User: The target is LfgN from Enterovibrio.

Target sequence: MESAAPQRIQYFLRSMSNDVKAYNKLLSLLKQQKSLYTERDGKANEANIRLQAPLLQQLRRTSTERMECLISLGLPANEDGVAQLMRELPEKIAAQANLQWTSLHQLILECQEYSANSGHESATFHELARQMTQTDTPQQASPL

Starting minibinder: MSELEQMKKALKELRRRKAKVAKILKRSGKYMSEDLREYYEDLYEDLKNAIFLLEIDKFIYEEYEEKKEEKQ

In silico complex, binder last:
């Protein structure tokens, strides 16, 4: 279990990179959806929604799995845990990883802004943003 | 060939390909259709990300596998 630390770190960093790409695509779809609604193109809107769904599913899953990675490494599942993880990396890798983390947060906020005009997805982006900026995650109570 | 040497060889090839795509964009980007330019820009970003991820893999290998062998 603990010998899987390299795989946990690797997953955290790899999923973050993939998610930046997914958020950029999702933001593009949300912007397009606003235009499609104005034009009343139901077929194009339906196709747009179908493209959003797997991206949202991925982003919710990987956000949860990154929190689980931090816990498995003995780190808090919050922004402090991420900072501690980054300090274990070479400076060049950590610098790029921190840029991607900042990009994720900014992209989530942009997606949240556009989703407020198109329906109920705003709660999803609110939760995703909240998961990135928590300072503490309560630990389990004492045994028994 | 060792795992580390395979990683170094793959990084060298990825960097070479990224440099080639950068040259294509610099030389021909203004003459490309929008679709073709977007294709090369996406490829450049994919190569940049692949290099970064492989640099992570190499670091993890050096820190955990190579050092584990030295401590035998």

All structures and binding effects discussed here are inferred by computation, not observed in experiments.

What does Asn49Thr/Phe59Asp do to the binder?

Expert: Predicted affinity decreases sharply, so the starting design remains the template, the best design so far. Binder Phe59 rests against target Leu89, Pro90 and Ile93, while binder Asn49 only grazes the target. The mutant has no reliable modelled pose. A charge on that nonpolar patch is a plausible cause, though the substitutions are not separated.

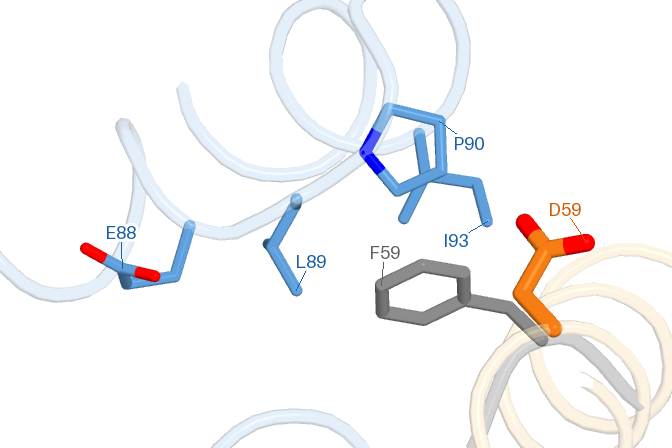
Phe59Asp overlaid on the template near target Leu89, Pro90 and Ile93, with the old side chain gray, the new one orange and target residues blue. Only one of the repeated predictions is pictured each time, with dashes for its possible hydrogen bonds; the text follows the consensus of the predictions, so the two can differ.

User: What about Asn49Pro/Phe59Met?

Expert: This mutant is far inferior by the score and cannot be placed with confidence. Methionine is nonpolar but lacks the flat ring, and proline may disrupt the binder's second helix, which carries the interface. Either could be responsible.

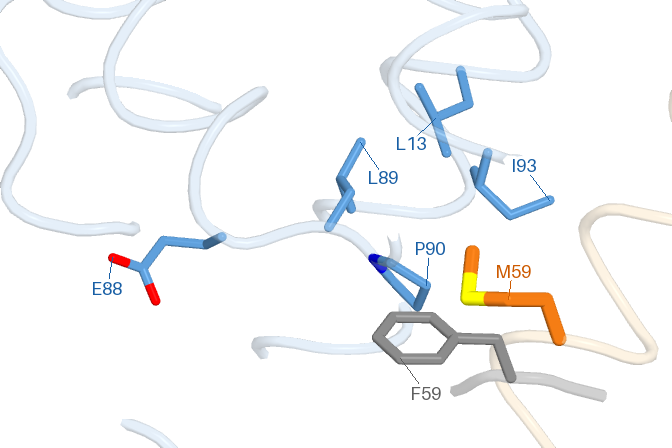
Phe59Met beside target Leu13, Leu89, Pro90 and Ile93.

User: How does Asp57Tyr/Phe59Trp fare?

Expert: Predicted affinity is about unchanged, and the template stays. Binder Asp57 has a hydrogen bond to target Gln10 and a salt bridge to target Arg14; tyrosine gives up both. Binder Trp59 keeps the phenylalanine's contacts and also reaches target Ile9, so a gain may be offsetting a loss.

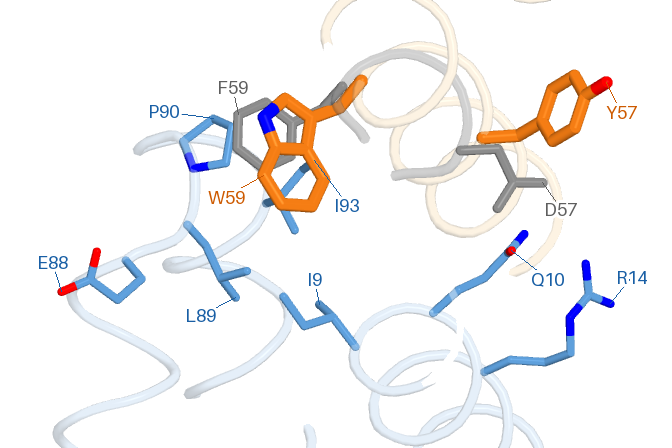
Asp57Tyr/Phe59Trp with target Ile9, Gln10, Arg14, Leu89, Pro90 and Ile93.

User: And Leu53Ser/Phe59Trp/Ile60Val/Lys67Glu?

Expert: It is roughly level by the score and is not kept. Binder Ser53 replaces packing against target Arg14 with a hydrogen bond. The tryptophan adds target Pro6 and Ile9, the valine lets go of Ile9, and the glutamate meets target Ser3. Contacts are redistributed without a clear net benefit.

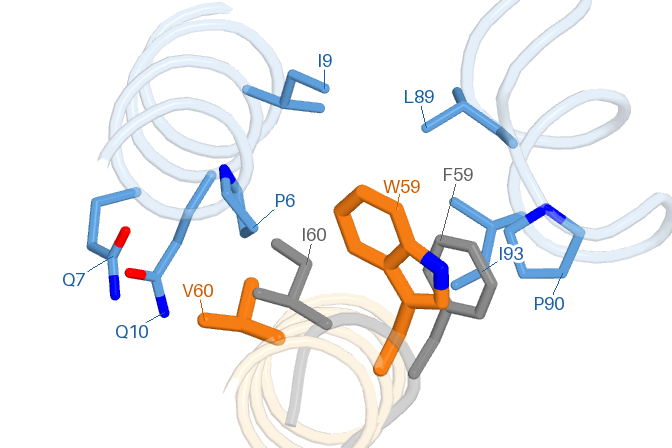
Phe59Trp/Ile60Val among target Pro6, Ile9, Gln10, Leu89 and Ile93.

User: What happens with Asp46Glu/Phe52Met/Leu53Ile/Phe59Gln?

Expert: Predicted affinity decreases greatly, and no dependable pose emerges. In the template, binder Phe52 lies against target Ile93, Gln96, Ala97 and Gln100. Removing its ring along with that of binder Phe59 probably matters more than the conservative changes facing target Lys21 and Arg14, though none is isolated.

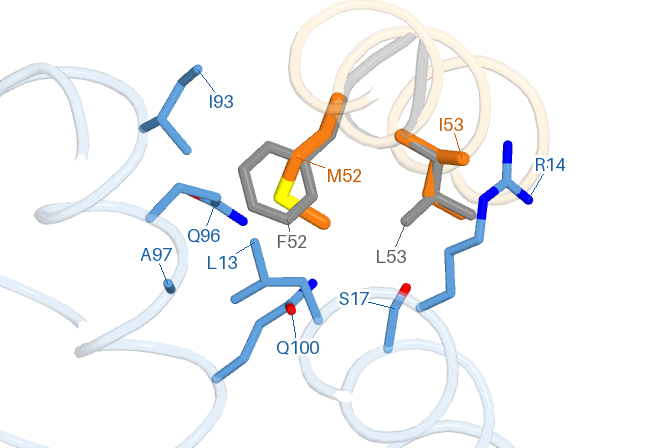
Phe52Met/Leu53Ile overlaid on the template near target Arg14, Ile93, Gln96 and Gln100.

User: What does Asp46Tyr/Phe52Leu/Leu53Tyr/Tyr64Leu give?

Expert: A mutant far inferior by the score. Binder Asp46 pairs with target Lys21, and tyrosine lacks the charge for that. The other substitutions remove rings facing target Gln96 and Pro6 and add bulk beside target Arg14. The new pose is too uncertain to assign blame.

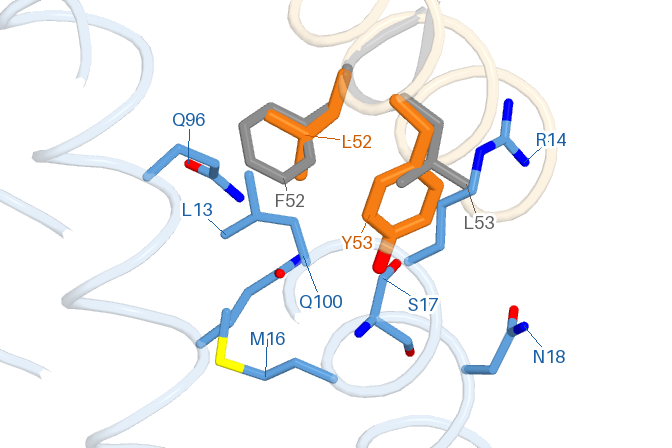
Phe52Leu/Leu53Tyr overlaid on the template beside target Arg14, Ser17, Gln96 and Gln100.

User: What about Phe59Glu alone?

Expert: Predicted affinity decreases steeply, leaving no trustworthy pose. Here a single substitution is responsible. Target Leu89, Pro90 and Ile93 offer nothing to compensate a carboxylate for losing its water, which suggests that this patch needs a hydrophobic partner.

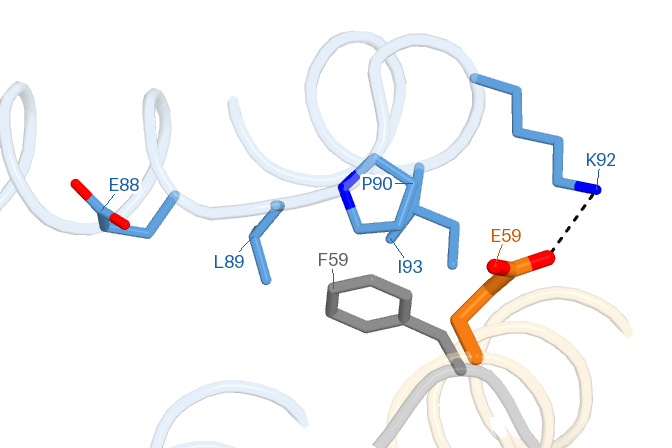
Phe59Glu near target Glu88, Leu89, Pro90, Lys92 and Ile93.

User: How does Asp46Asn/Glu55Gln/Asp57Gly/Tyr64Trp compare?

Expert: By the score it is far inferior, and its placement is unresolved. The binder loses the charges that pair with target Lys21 and Arg14, and glycine may loosen the helix. The effects of neutralizing binder Glu55 and enlarging the ring beside target Pro6 cannot be separated out.

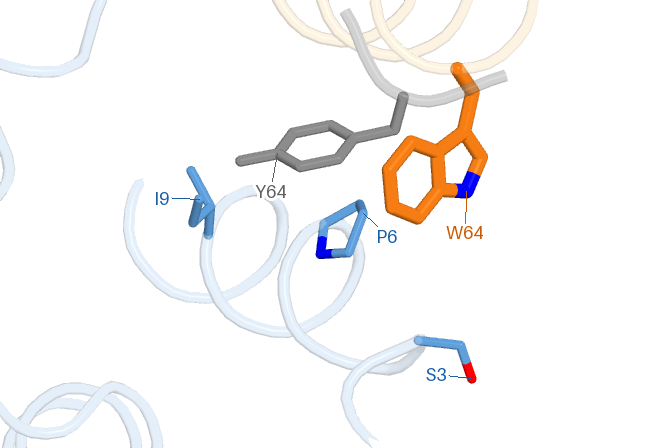
Tyr64Trp with target Ser3, Pro6 and Ile9.

User: And Glu63Ile?

Expert: Predicted affinity increases, and this mutant becomes the template. Binder Glu63 has no lasting contact, whereas isoleucine settles against target Pro6, whose nonpolar ring likely suits it. Neighboring binder Tyr64 also gains hydrogen bonds to target Gln7 and the backbone of target Ser3.

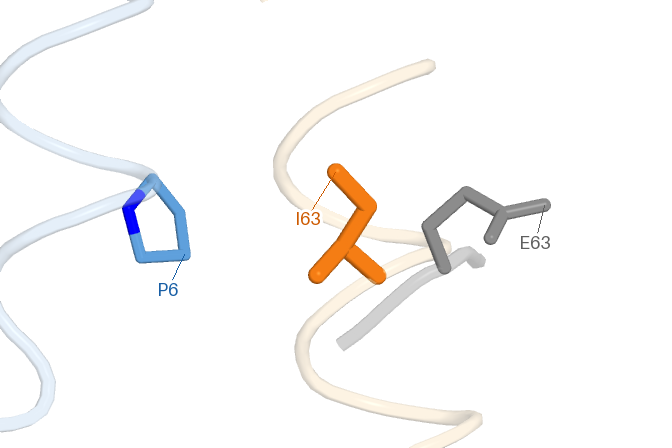
Glu63Ile beside target Pro6.

User: What does Asp57His do?

Expert: It is far inferior to the new template by the score. Histidine merely brushes target Gln10, losing the hydrogen bond there and the salt bridge to target Arg14. The bridge from binder Asp46 to target Lys21 also disappears. A negative charge seems valuable here, although tyrosine is tolerated when binder Trp59 accompanies it.

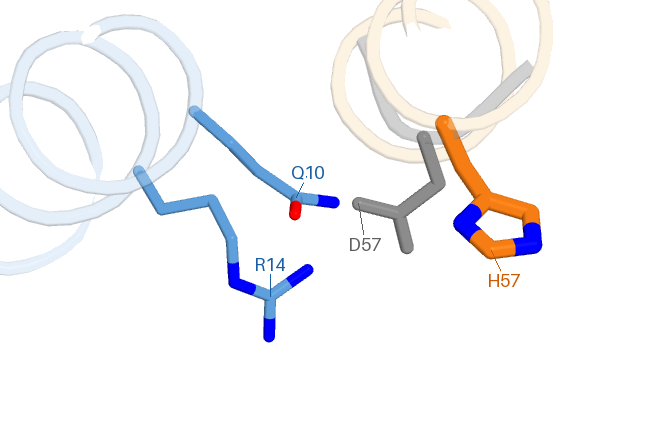
Asp57His with target Gln10 and Arg14.

User: How about Leu53Tyr/Asp57Lys/Ile60Arg/Ile63Gly?

Expert: Predicted affinity decreases greatly, with no credible pose. Lysine puts a positive charge near target Arg14, arginine replaces a nonpolar contact around target Pro6, and glycine removes another side chain from that proline. Any of these, or the bulkier tyrosine, could contribute.

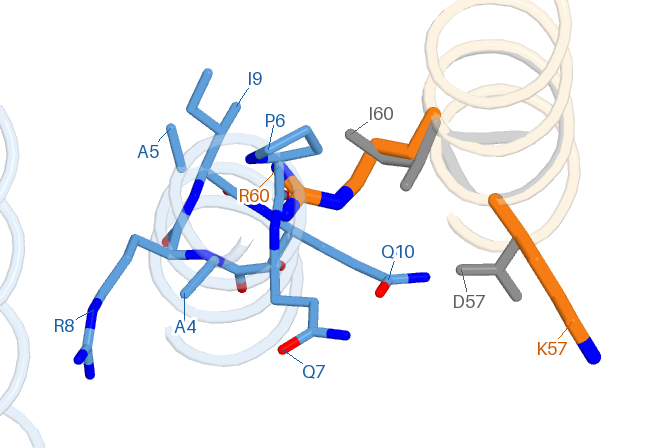
Asp57Lys/Ile60Arg overlaid on the template near target Pro6, Gln7, Ile9 and Gln10.

User: What is the effect of Phe52Leu/Ile63Val?

Expert: The mutant is far inferior by the score. In this template, binder Phe52 spans target Ser17, Ile93, Gln96, Ala97 and Gln100; leucine retains only Gln96. Binder Val63 hardly reaches target Pro6. The binder also loses its Glu55 salt bridge to target Lys92 and its Tyr64 hydrogen bond to target Ser3. Size and shape appear to matter beyond hydrophobicity.

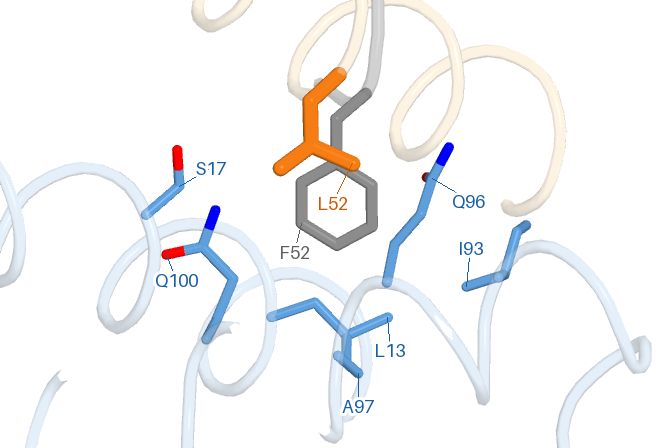
Phe52Leu among target Ser17, Ile93, Gln96, Ala97 and Gln100.

User: And Arg15Gln/Leu53Ser/Glu55Asp/Asp57Lys?

Expert: Predicted affinity decreases sharply. Gln15, on the binder's first helix, removes a like charge near target Lys92, binder Asp55 still pairs with that lysine, and binder Ser53 hydrogen-bonds to target Arg14. However, binder Lys57 loses the aspartate's partners, and packing against target Pro6, Gln10 and Ser17 thins. Those losses apparently dominate.

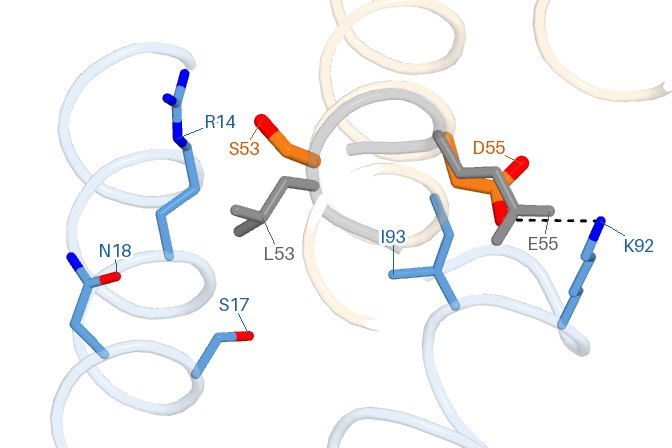
Leu53Ser/Glu55Asp with target Arg14, Ser17, Lys92 and Ile93.

User: What does Phe59Trp/Lys67Arg give?

Expert: It is superior by the score and is carried forward as the template. The larger ring holds target Leu89, Pro90 and Ile93 and extends to Ile9. Binder Arg67, unlike the unengaged lysine, lies against target Ser3 and Pro6 and hydrogen-bonds to the target backbone at Glu2 and Ser3. Both substitutions plausibly help, but their shares are unknown.

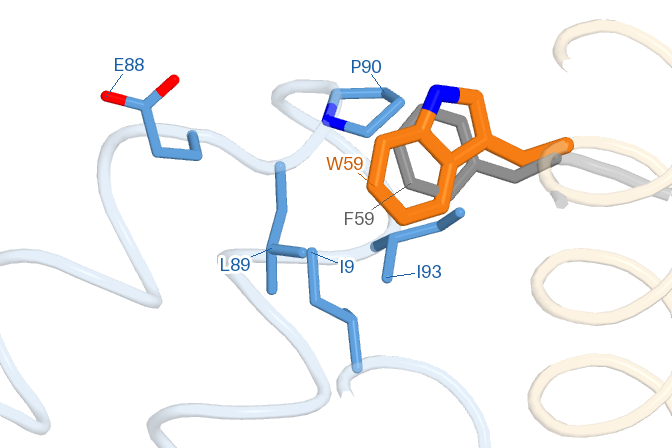
Phe59Trp beside target Ile9, Leu89, Pro90 and Ile93.

User: How does Lys48Arg/Glu55Asp fare?

Expert: Predicted affinity hardly moves, so the template stands. Binder Arg48 makes fuller contact with target Gln96, while the shorter binder Asp55 keeps target Ile93 but loses the salt bridge to target Lys92. The effects may cancel, or both may be small.

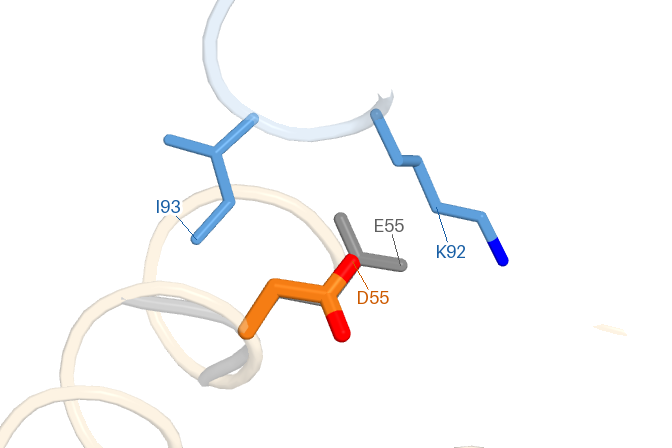
Glu55Asp near target Lys92 and Ile93.

User: What about Lys48Val/Asn49Ser/Ile56Val/Ile60Val?

Expert: Predicted affinity increases, and all four substitutions enter the template. The valines keep their predecessors' contacts, and binder Ser49 hydrogen-bonds to target Ser17 but drops the bond to target Gln100. The gains lie elsewhere: binder Phe52 reaches target Leu13 and Met16, and binder Leu53 reaches target Ser17, although binder Arg67 releases target Glu2. Smaller side chains may let the helix sit closer.

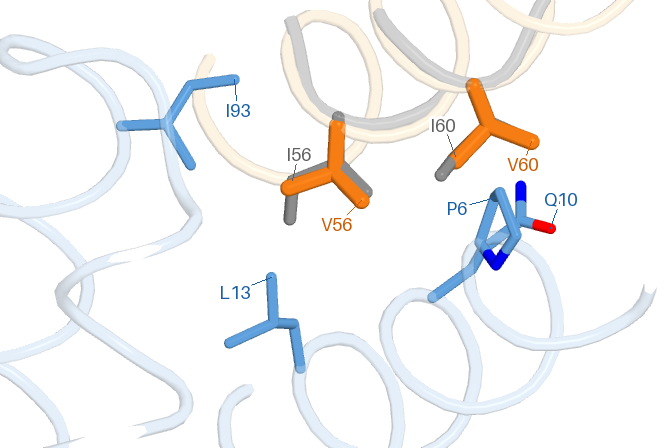
Ile56Val/Ile60Val with target Pro6, Gln10, Leu13 and Ile93.

User: What happens with Phe52Gln/Leu53Tyr/Trp59Arg/Tyr64Glu?

Expert: It is far inferior by the score, and no pose is reliable. Aromatic residues facing target Leu13, Leu89 and Pro6 become polar or charged, probably dismantling much of the hydrophobic interface. The part played by binder Tyr53 is unclear.

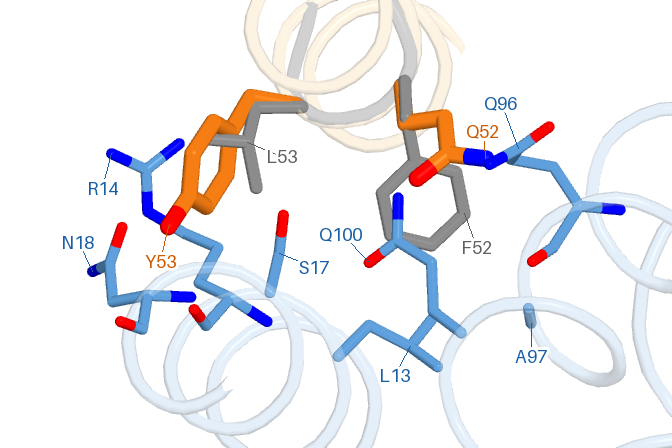
Phe52Gln/Leu53Tyr overlaid on the template near target Leu13, Arg14, Ser17 and Gln96.

User: And Leu53Val/Glu55Tyr?

Expert: Predicted affinity is about the same, and the template is retained. Binder Val53 keeps target Arg14 but loses Ser17, while binder Tyr55 lies along target Lys92 as well as Ile93. Both positions seem to allow some variation.

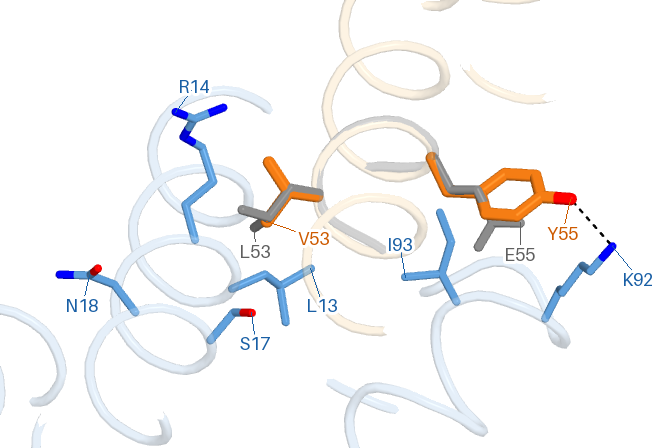
Leu53Val/Glu55Tyr beside target Arg14, Ser17, Lys92 and Ile93.

User: Which design is best overall?

Expert: The one carrying Lys48Val/Asn49Ser/Ile56Val/Phe59Trp/Ile60Val/Glu63Ile/Lys67Arg. It is far superior to the start by the score, and its interface is predicted with confidence.

Final sequence: MSELEQMKKALKELRRRKAKVAKILKRSGKYMSEDLREYYEDLYEDLVSAIFLLEVDKWVYEIYEERKEEKQ

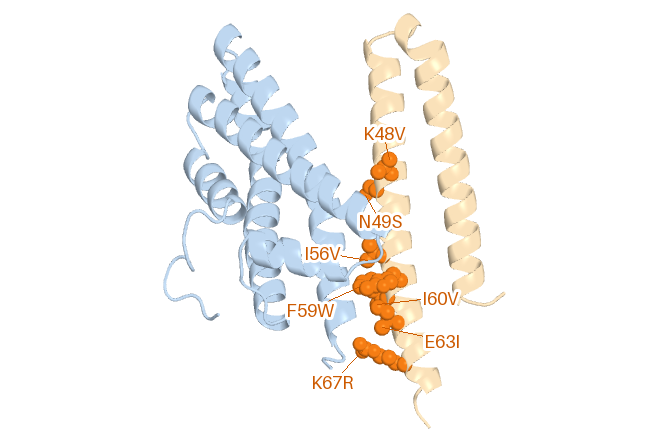
The final complex, with the target pale blue, the binder pale orange and side chains that differ from the start as orange spheres.

User: What does LfgN want from a binder?

Expert: The predictions favor a helix with aromatic anchors. Binder Phe52 covers target Leu13, Met16, Ser17, Gln96, Ala97 and Gln100, and binder Trp59 covers target Ile9, Leu89, Pro90 and Ile93. Compact side chains suit the positions alongside them: binder Val56 and Val60 along target Pro6, Gln10 and Leu13, and binder Ser49 hydrogen-bonding to target Ser17.

They also favor acidic residues opposite the target's positive charges, with binder Asp57 facing Arg14 and binder Asp46 facing Lys21, though position 46 is never changed alone. Near the target's amino terminus, binder Ile63, Tyr64 and Arg67 gather around target Pro6, the latter two also hydrogen-bonding to the backbone of target Ser3. Binder positions 48, 53 and 55 appear more forgiving.

The predictions argue most directly against an acidic residue at binder position 59 and histidine at 57. From combined substitutions, they also disfavor losing the ring at 52 or 59, a positive charge at 57 or 60, shrinking Ile63, and placing proline or glycine in the binding helix.